# Minibinder mutations against an Actinomyces DUF6318 protein

The target is a DUF6318 domain-containing protein from Actinomyces.

Target sequence: MDEESARGATGSVQYFLELYRYAYMTGDTTELAAMSEDGCVFCNSVVDRVNQLHKDGGWAQKWDQTVTNVRYYDKLEGYDYSRIEATIDYGEMTSYSGGTWKATTVPPTEGQKIRFAIRYTNGRWMIREGEVLS

Starting binder: SRAEARARLRRALGDLDPNLFSVRFRHGDHAYELEFDHEAGTVTVTVIKNAMPLEVSADNPDARVRTVPVSPEITDAEIEEIADAALELAAQ

Co-folded model of the target and the binder:
């Protein structure tokens, strides 16, 4: 994932999605934030939602997620970022509130698409922005 | 340049990921797509002159398309064959 190539970019987006799940499970957003650029609105809102869930002792169970399709768009001349459209299948997601331990369950979702803007900086891929398309 | 286009084609083909289904880029006046069909064992090259990468589709009437069969672990010879095909399509 540290290669400046479509393969490296694909691995980095998959890793970001794993850190996304890890952050919801544990409240630890350190690694997610470390590969996110400061201007990433999508990334910052994930951090905010994770922090809100975890501040009273809430957490999420590990859910199944599978990246099924990646489409890589190399950077255009004069630009320093690339784009990836990832298609993800999610299993059932369950989270628990801290105070009451009330469970919230979201049904499985298949074929969710997320578009990422990514940038190769200092030997690694950084998430510049994300957008859920479907 | 033609040599730079070939180098980009080689990189896209040499470092495949099982989940990577499409690589698109623009070089010079042409947009390129390499579409990987992992089950059929093929790579489809699509080239369109004066197009942006988002516009590349085999269904586009201006598209120049070639499908090349490949081994499960693509060989250097297969990579060069696909790069040659892409550059031939660009030259039309």

All structures and outcomes here are computed predictions, with no experiment behind them.

## 1. Binder Val23

How does isoleucine fare in place of Val23?

Result: The mutant ranks worse, so the parent sequence, the best design so far, stands. Valine, in the binder's first strand, rests against target Tyr72. Isoleucine yields no reliable docking, perhaps because space is tight.

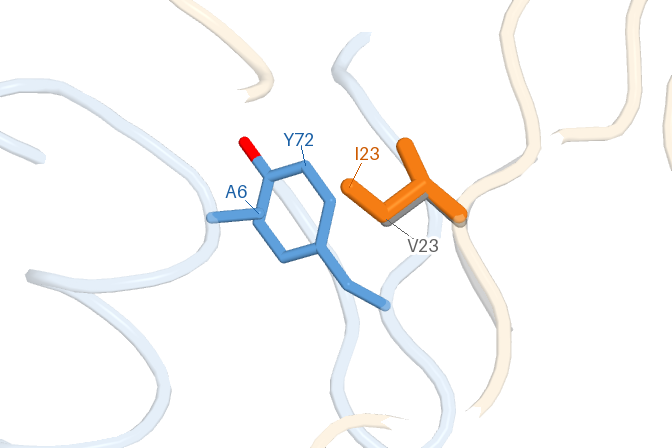
Isoleucine in place of Val23 near target Ala6 and Tyr72, with the old side chain gray, the new orange and target residues blue. In every panel, a dashed line is a polar contact in that particular model; the text counts only contacts that most of the models share.

## 2. Binder Met52

What about phenylalanine in place of Met52?

Result: The calculation disfavors it, and methionine stays. This loop residue touches target Leu76. With phenylalanine the binder's placement becomes uncertain, so a rigid ring may fit poorly here.

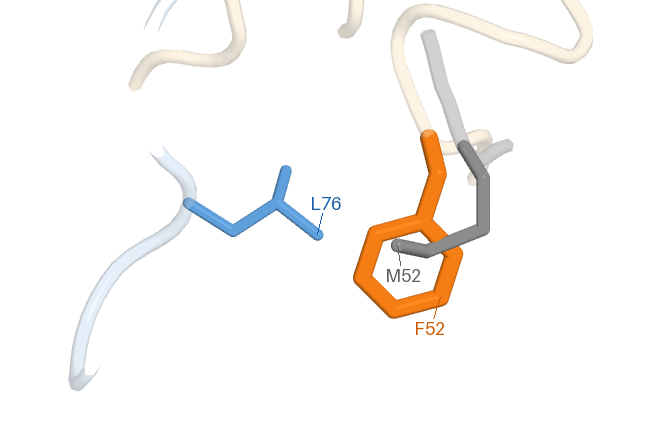
Phenylalanine in place of Met52, beside target Leu76.

## 3. Binder Arg8

What does alanine do in place of Arg8?

Result: It is a predicted loss and is dropped. Arginine reaches from the first helix to form a salt bridge with target Asp74. Alanine lacks the charge and reach, which may explain why no dependable complex emerges.

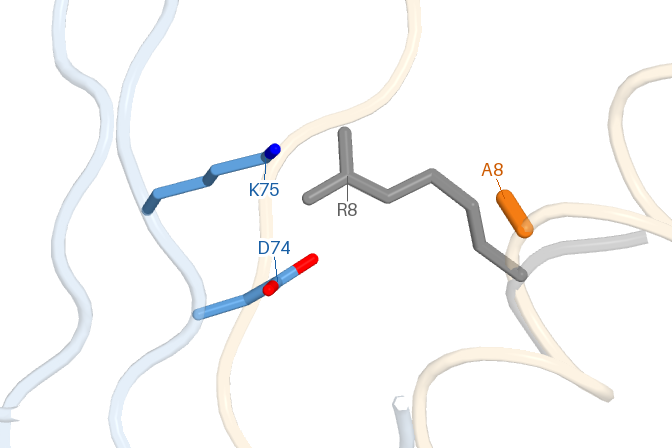
Alanine in place of Arg8, near target Asp74 and Lys75.

## 4. Binder Ser22

How does threonine compare in place of Ser22?

Result: This mutant ranks worse and is set aside. Serine hydrogen-bonds to target Arg71 and lies against it, while its backbone pairs with target Tyr72. Threonine leaves the docking unresolved, possibly because its extra methyl crowds the paired strands.

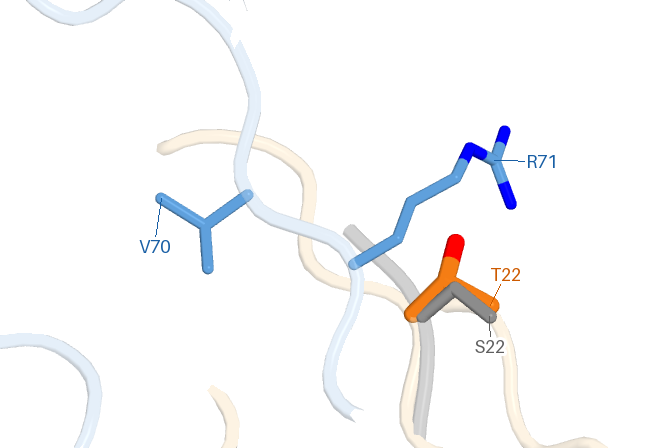
Threonine in place of Ser22, overlaid on the parent's pose near target Val70 and Arg71.

## 5. Binder Glu35

What follows from phenylalanine in place of Glu35?

Result: A weaker binder is expected, so glutamate remains. From the second strand it forms a salt bridge with target Arg71. The mutant has no trustworthy placement, and an uncharged ring is probably a poorer partner for arginine.

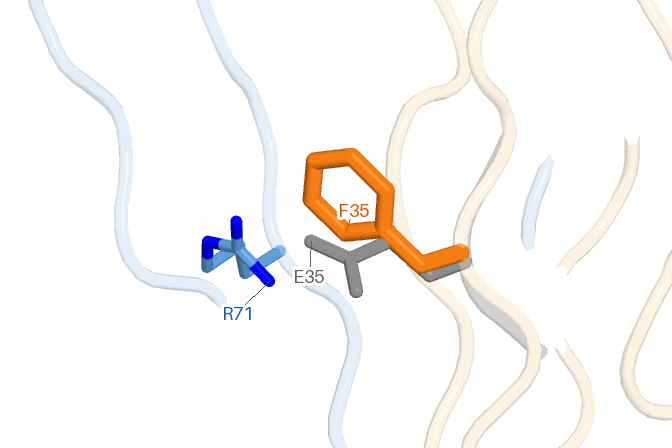
Phenylalanine in place of Glu35, overlaid on the parent's pose beside target Arg71.

## 6. Binder Asp17

How does threonine fare in place of Asp17?

Result: The mutation is disfavored and left behind. Aspartate lies against target Thr10, whereas the mutant cannot be docked with confidence. Threonine's branching may suit this loop poorly.

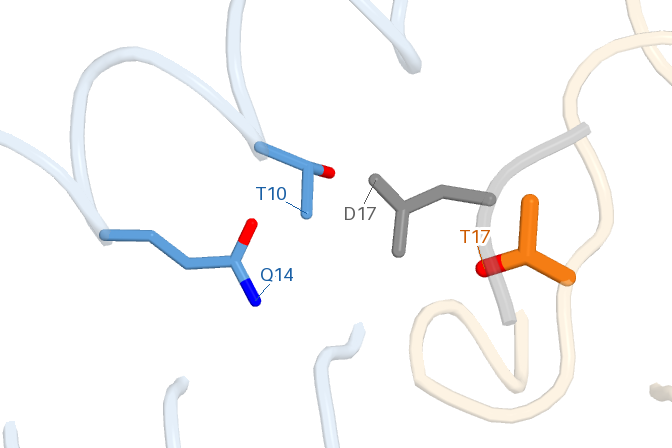
Threonine in place of Asp17, near target Thr10 and Gln14.

## 7. Binder Asp15 and Arg24

What about serine in place of Asp15 together with valine in place of Arg24?

Result: The ranking barely moves, and neither is kept. Asp15, in the first helix, touches target Arg7 but sits near the like-charged target Glu3. Arg24 similarly neighbors target Arg71, while contacting target Tyr73 and pairing with the target's backbone. Relieved repulsion might offset lost contacts, but the mutant's docking is uncertain and the two effects cannot be separated.

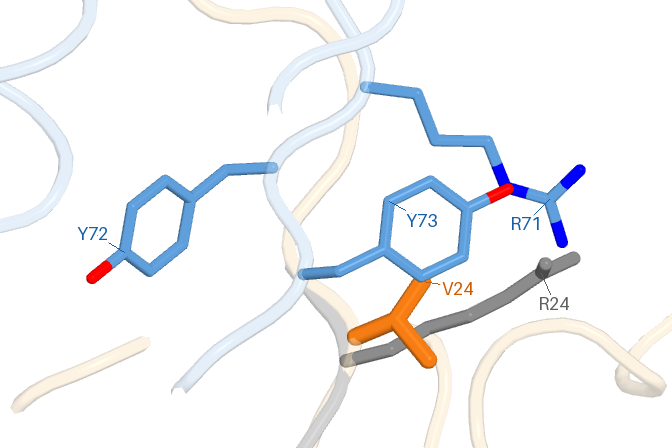
Valine in place of Arg24, near target Arg71, Tyr72 and Tyr73.

## 8. Binder Phe21

What does threonine do in place of Phe21?

Result: The mutant ranks better and becomes the parent sequence. Both loop residues lean on target Asn69 and pair with the backbone of target Val70. Threonine adds a hydrogen bond to Asn69, a plausible source of the gain, although binder Glu35 loses its salt bridge to target Arg71.

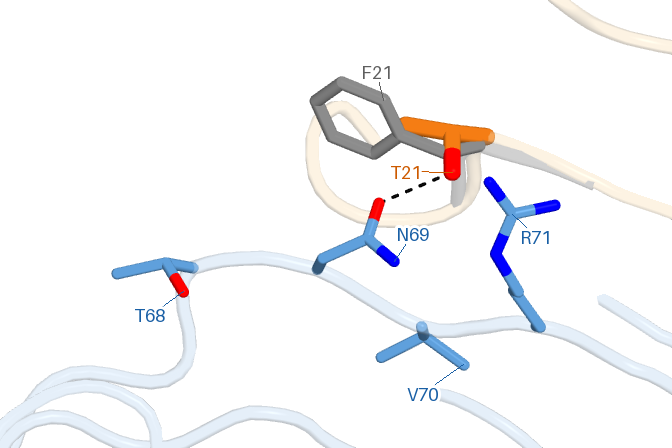
Threonine in place of Phe21, near target Thr68, Asn69, Val70 and Arg71.

## 9. Binder Thr21

How does serine compare in place of Thr21?

Result: The predicted loss is large, so threonine stays. Serine also carries a hydroxyl but gives no reliable complex. Threonine's methyl probably helps it sit against target Asn69 and keeps the backbone extended toward target Val70.

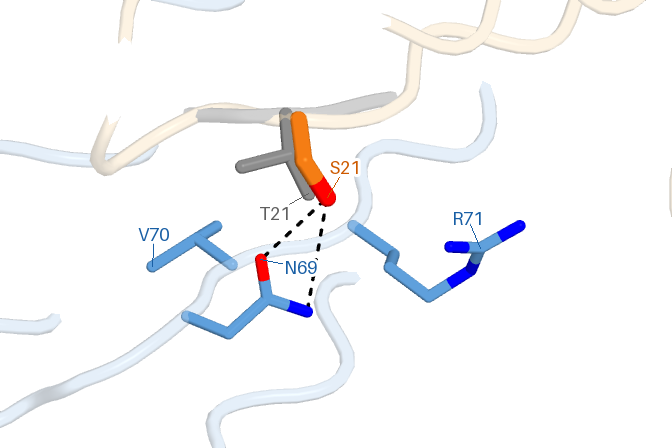
Serine in place of Thr21, near target Asn69, Val70 and Arg71.

## 10. Binder Val68

What follows from phenylalanine in place of Val68?

Result: The calculation favors it, and it joins the parent sequence. Neither residue at this fourth-strand position makes lasting contact with the target, so the contacts do not explain the gain.

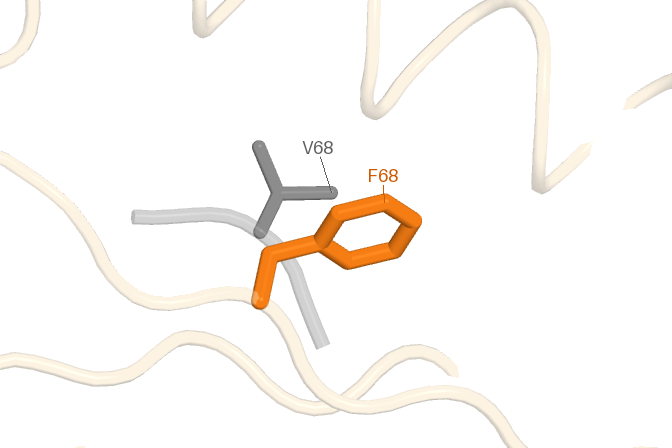
Phenylalanine in place of Val68, with no target residue close enough to draw.

## 11. Binder Met52

How does aspartate fare in place of Met52?

Result: It is a predicted gain and is carried forward. Methionine's contact with target Leu76 disappears, and aspartate finds no regular partner. Given phenylalanine's earlier loss, this loop may prefer a small polar residue facing solvent.

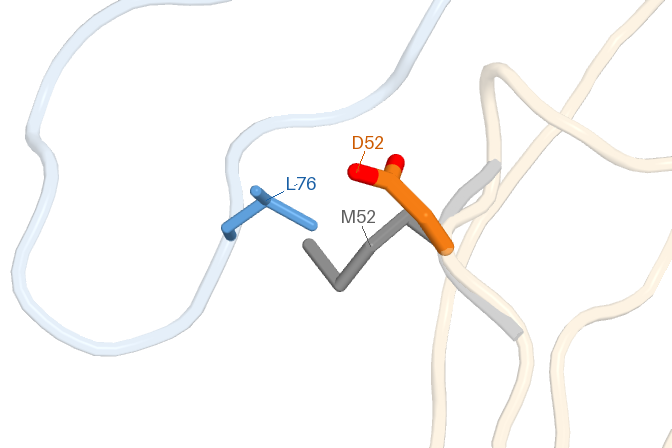
Aspartate in place of Met52, near target Leu76.

## 12. Binder Arg11 and Gly14

What about lysine in place of Arg11 together with serine in place of Gly14?

Result: A stronger binder is expected, and both enter the parent sequence. Arginine only grazes target Glu4, whereas lysine hydrogen-bonds to its backbone and touches target Ser5. Glycine brushes target Arg7; serine has no persistent contact but may steady the first helix. Neither mutation can be credited alone.

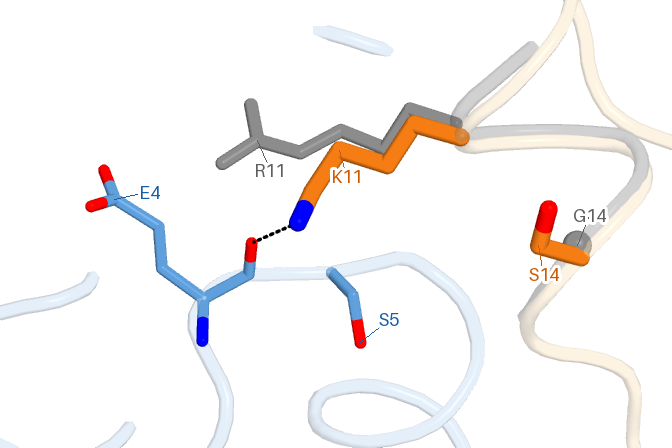
Lysine in place of Arg11 and serine in place of Gly14, near target Glu4 and Ser5.

## 13. Binder Phe25

What does leucine do in place of Phe25?

Result: The calculation is indifferent, and phenylalanine is retained. Its ring rests on target Asp74 from the first strand, while leucine scarcely reaches that far. This contact appears to contribute little.

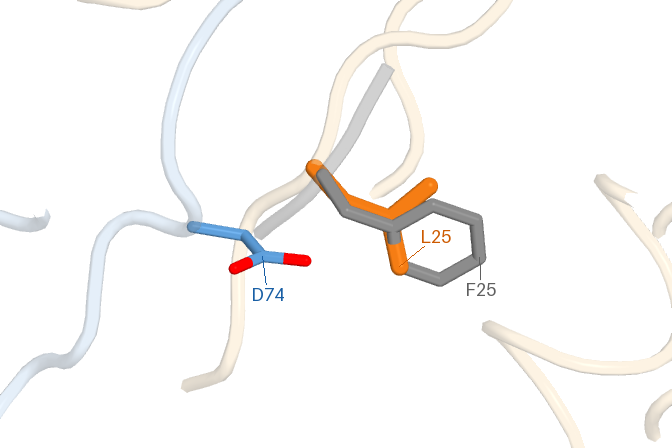
Leucine in place of Phe25, beside target Asp74.

## 14. Binder Leu20

How does lysine compare in place of Leu20?

Result: The mutant ranks far worse and is discarded. Leucine nestles against Ala6 in a target helix and Val70 in a target strand. Lysine leaves no credible docking, probably because burying a charge between these nonpolar residues is costly.

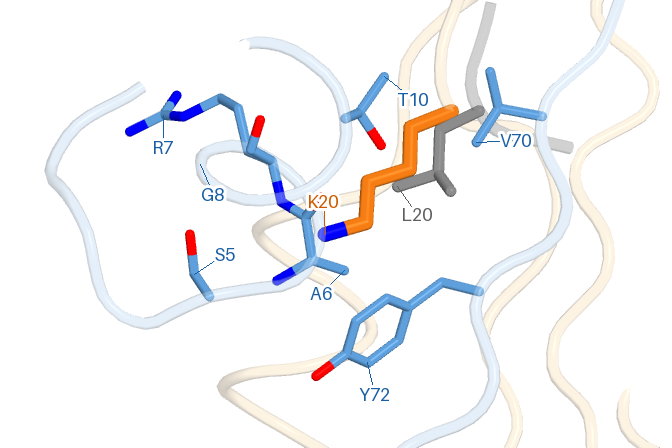
Lysine in place of Leu20, overlaid on the parent's pose among target Ser5, Ala6, Arg7, Gly8, Thr10, Val70 and Tyr72.

## 15. Binder Asp17

What follows from serine in place of Asp17?

Result: The prediction is essentially unchanged, so aspartate stays. Serine gives up the contact with target Thr10, and binder Asn19 loses its hydrogen bond to target Gln14. Binder Lys11 trades target Glu4 and Ser5 for a salt bridge with Glu3, close to the like-charged Arg7, while binder Asp15 meets target Ala6. Threonine's earlier loss may therefore reflect shape more than missing charge.

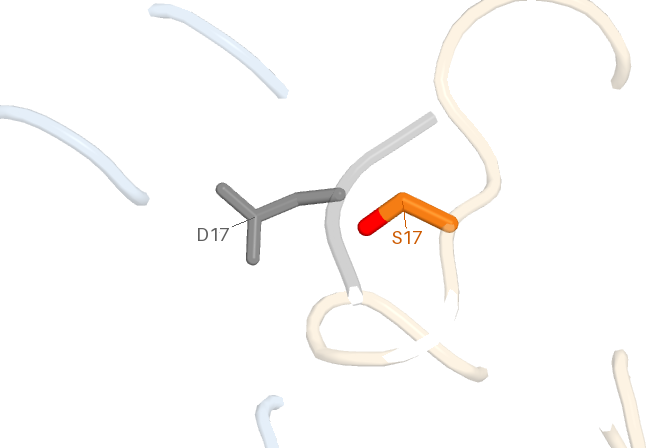
Serine in place of Asp17, with the old binder overlaid on the new pose and no target residue close enough to draw.

## 16. Binder Asn19

How does valine fare in place of Asn19?

Result: The mutation is favored and kept. Asparagine hydrogen-bonds to target Gln14 and touches target Val67. Valine instead lies against target Asn69, preserving the backbone pairing with target Val70. Binder Lys11, Asp15 and residue 17 shift contacts as in the previous mutant, which gained nothing, so valine's packing and preference for an extended backbone are likelier explanations.

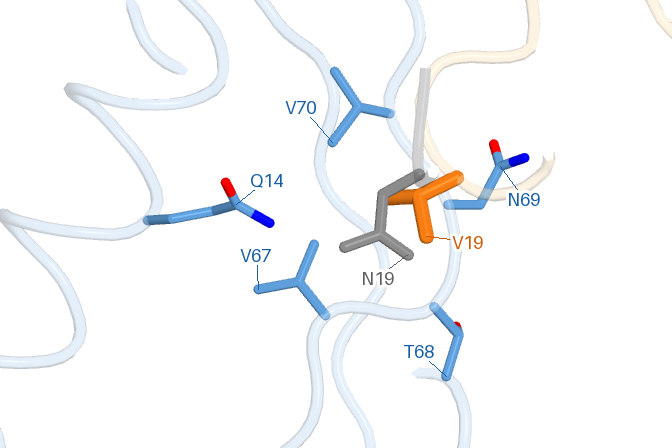
Valine in place of Asn19, near target Gln14, Val67, Thr68, Asn69 and Val70.

## The best design

The best design carries Lys11, Ser14, Val19, Thr21, Asp52 and Phe68. It ranks far better than the start, and its interface is predicted with confidence.

Final binder: SRAEARARLRKALSDLDPVLTSVRFRHGDHAYELEFDHEAGTVTVTVIKNADPLEVSADNPDARVRTFPVSPEITDAEIEEIADAALELAAQ

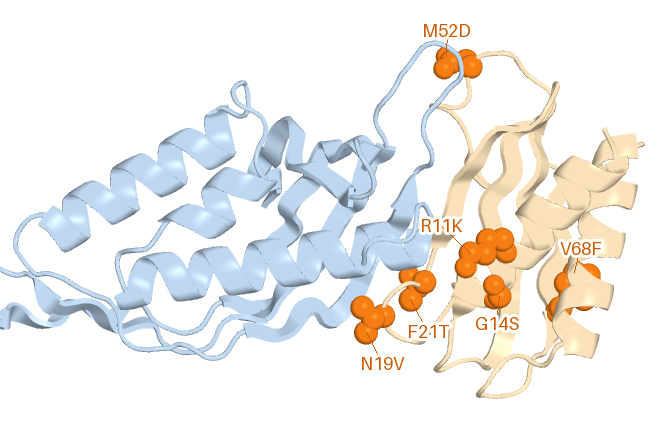
The final complex, with the target pale blue, the binder pale orange and side chains that differ from the start as orange spheres.

## What does this target want from a binder?

The predictions favor backbone pairing between binder residues 19 to 24 and target Val70, Tyr72 and Asp74. Along that stretch they prefer Val19 and Thr21 against target Asn69, nonpolar Leu20 against target Ala6 and Val70, a small Ser22 bonding to target Arg71, and a compact Val23.

Complementary charges surround this core in the final model: binder Arg8 meets target Asp74, binder Glu33 and Glu35 meet target Arg71, and binder Lys11 meets target Glu3. Binder Pro53 covers target Leu76, while position 52 does better as aspartate.

The calculations argue most strongly against lysine at binder position 20 and serine at 21. They also disfavor removing the charge at 8 or 35, threonine at 17 or 22, isoleucine at 23 and phenylalanine at 52.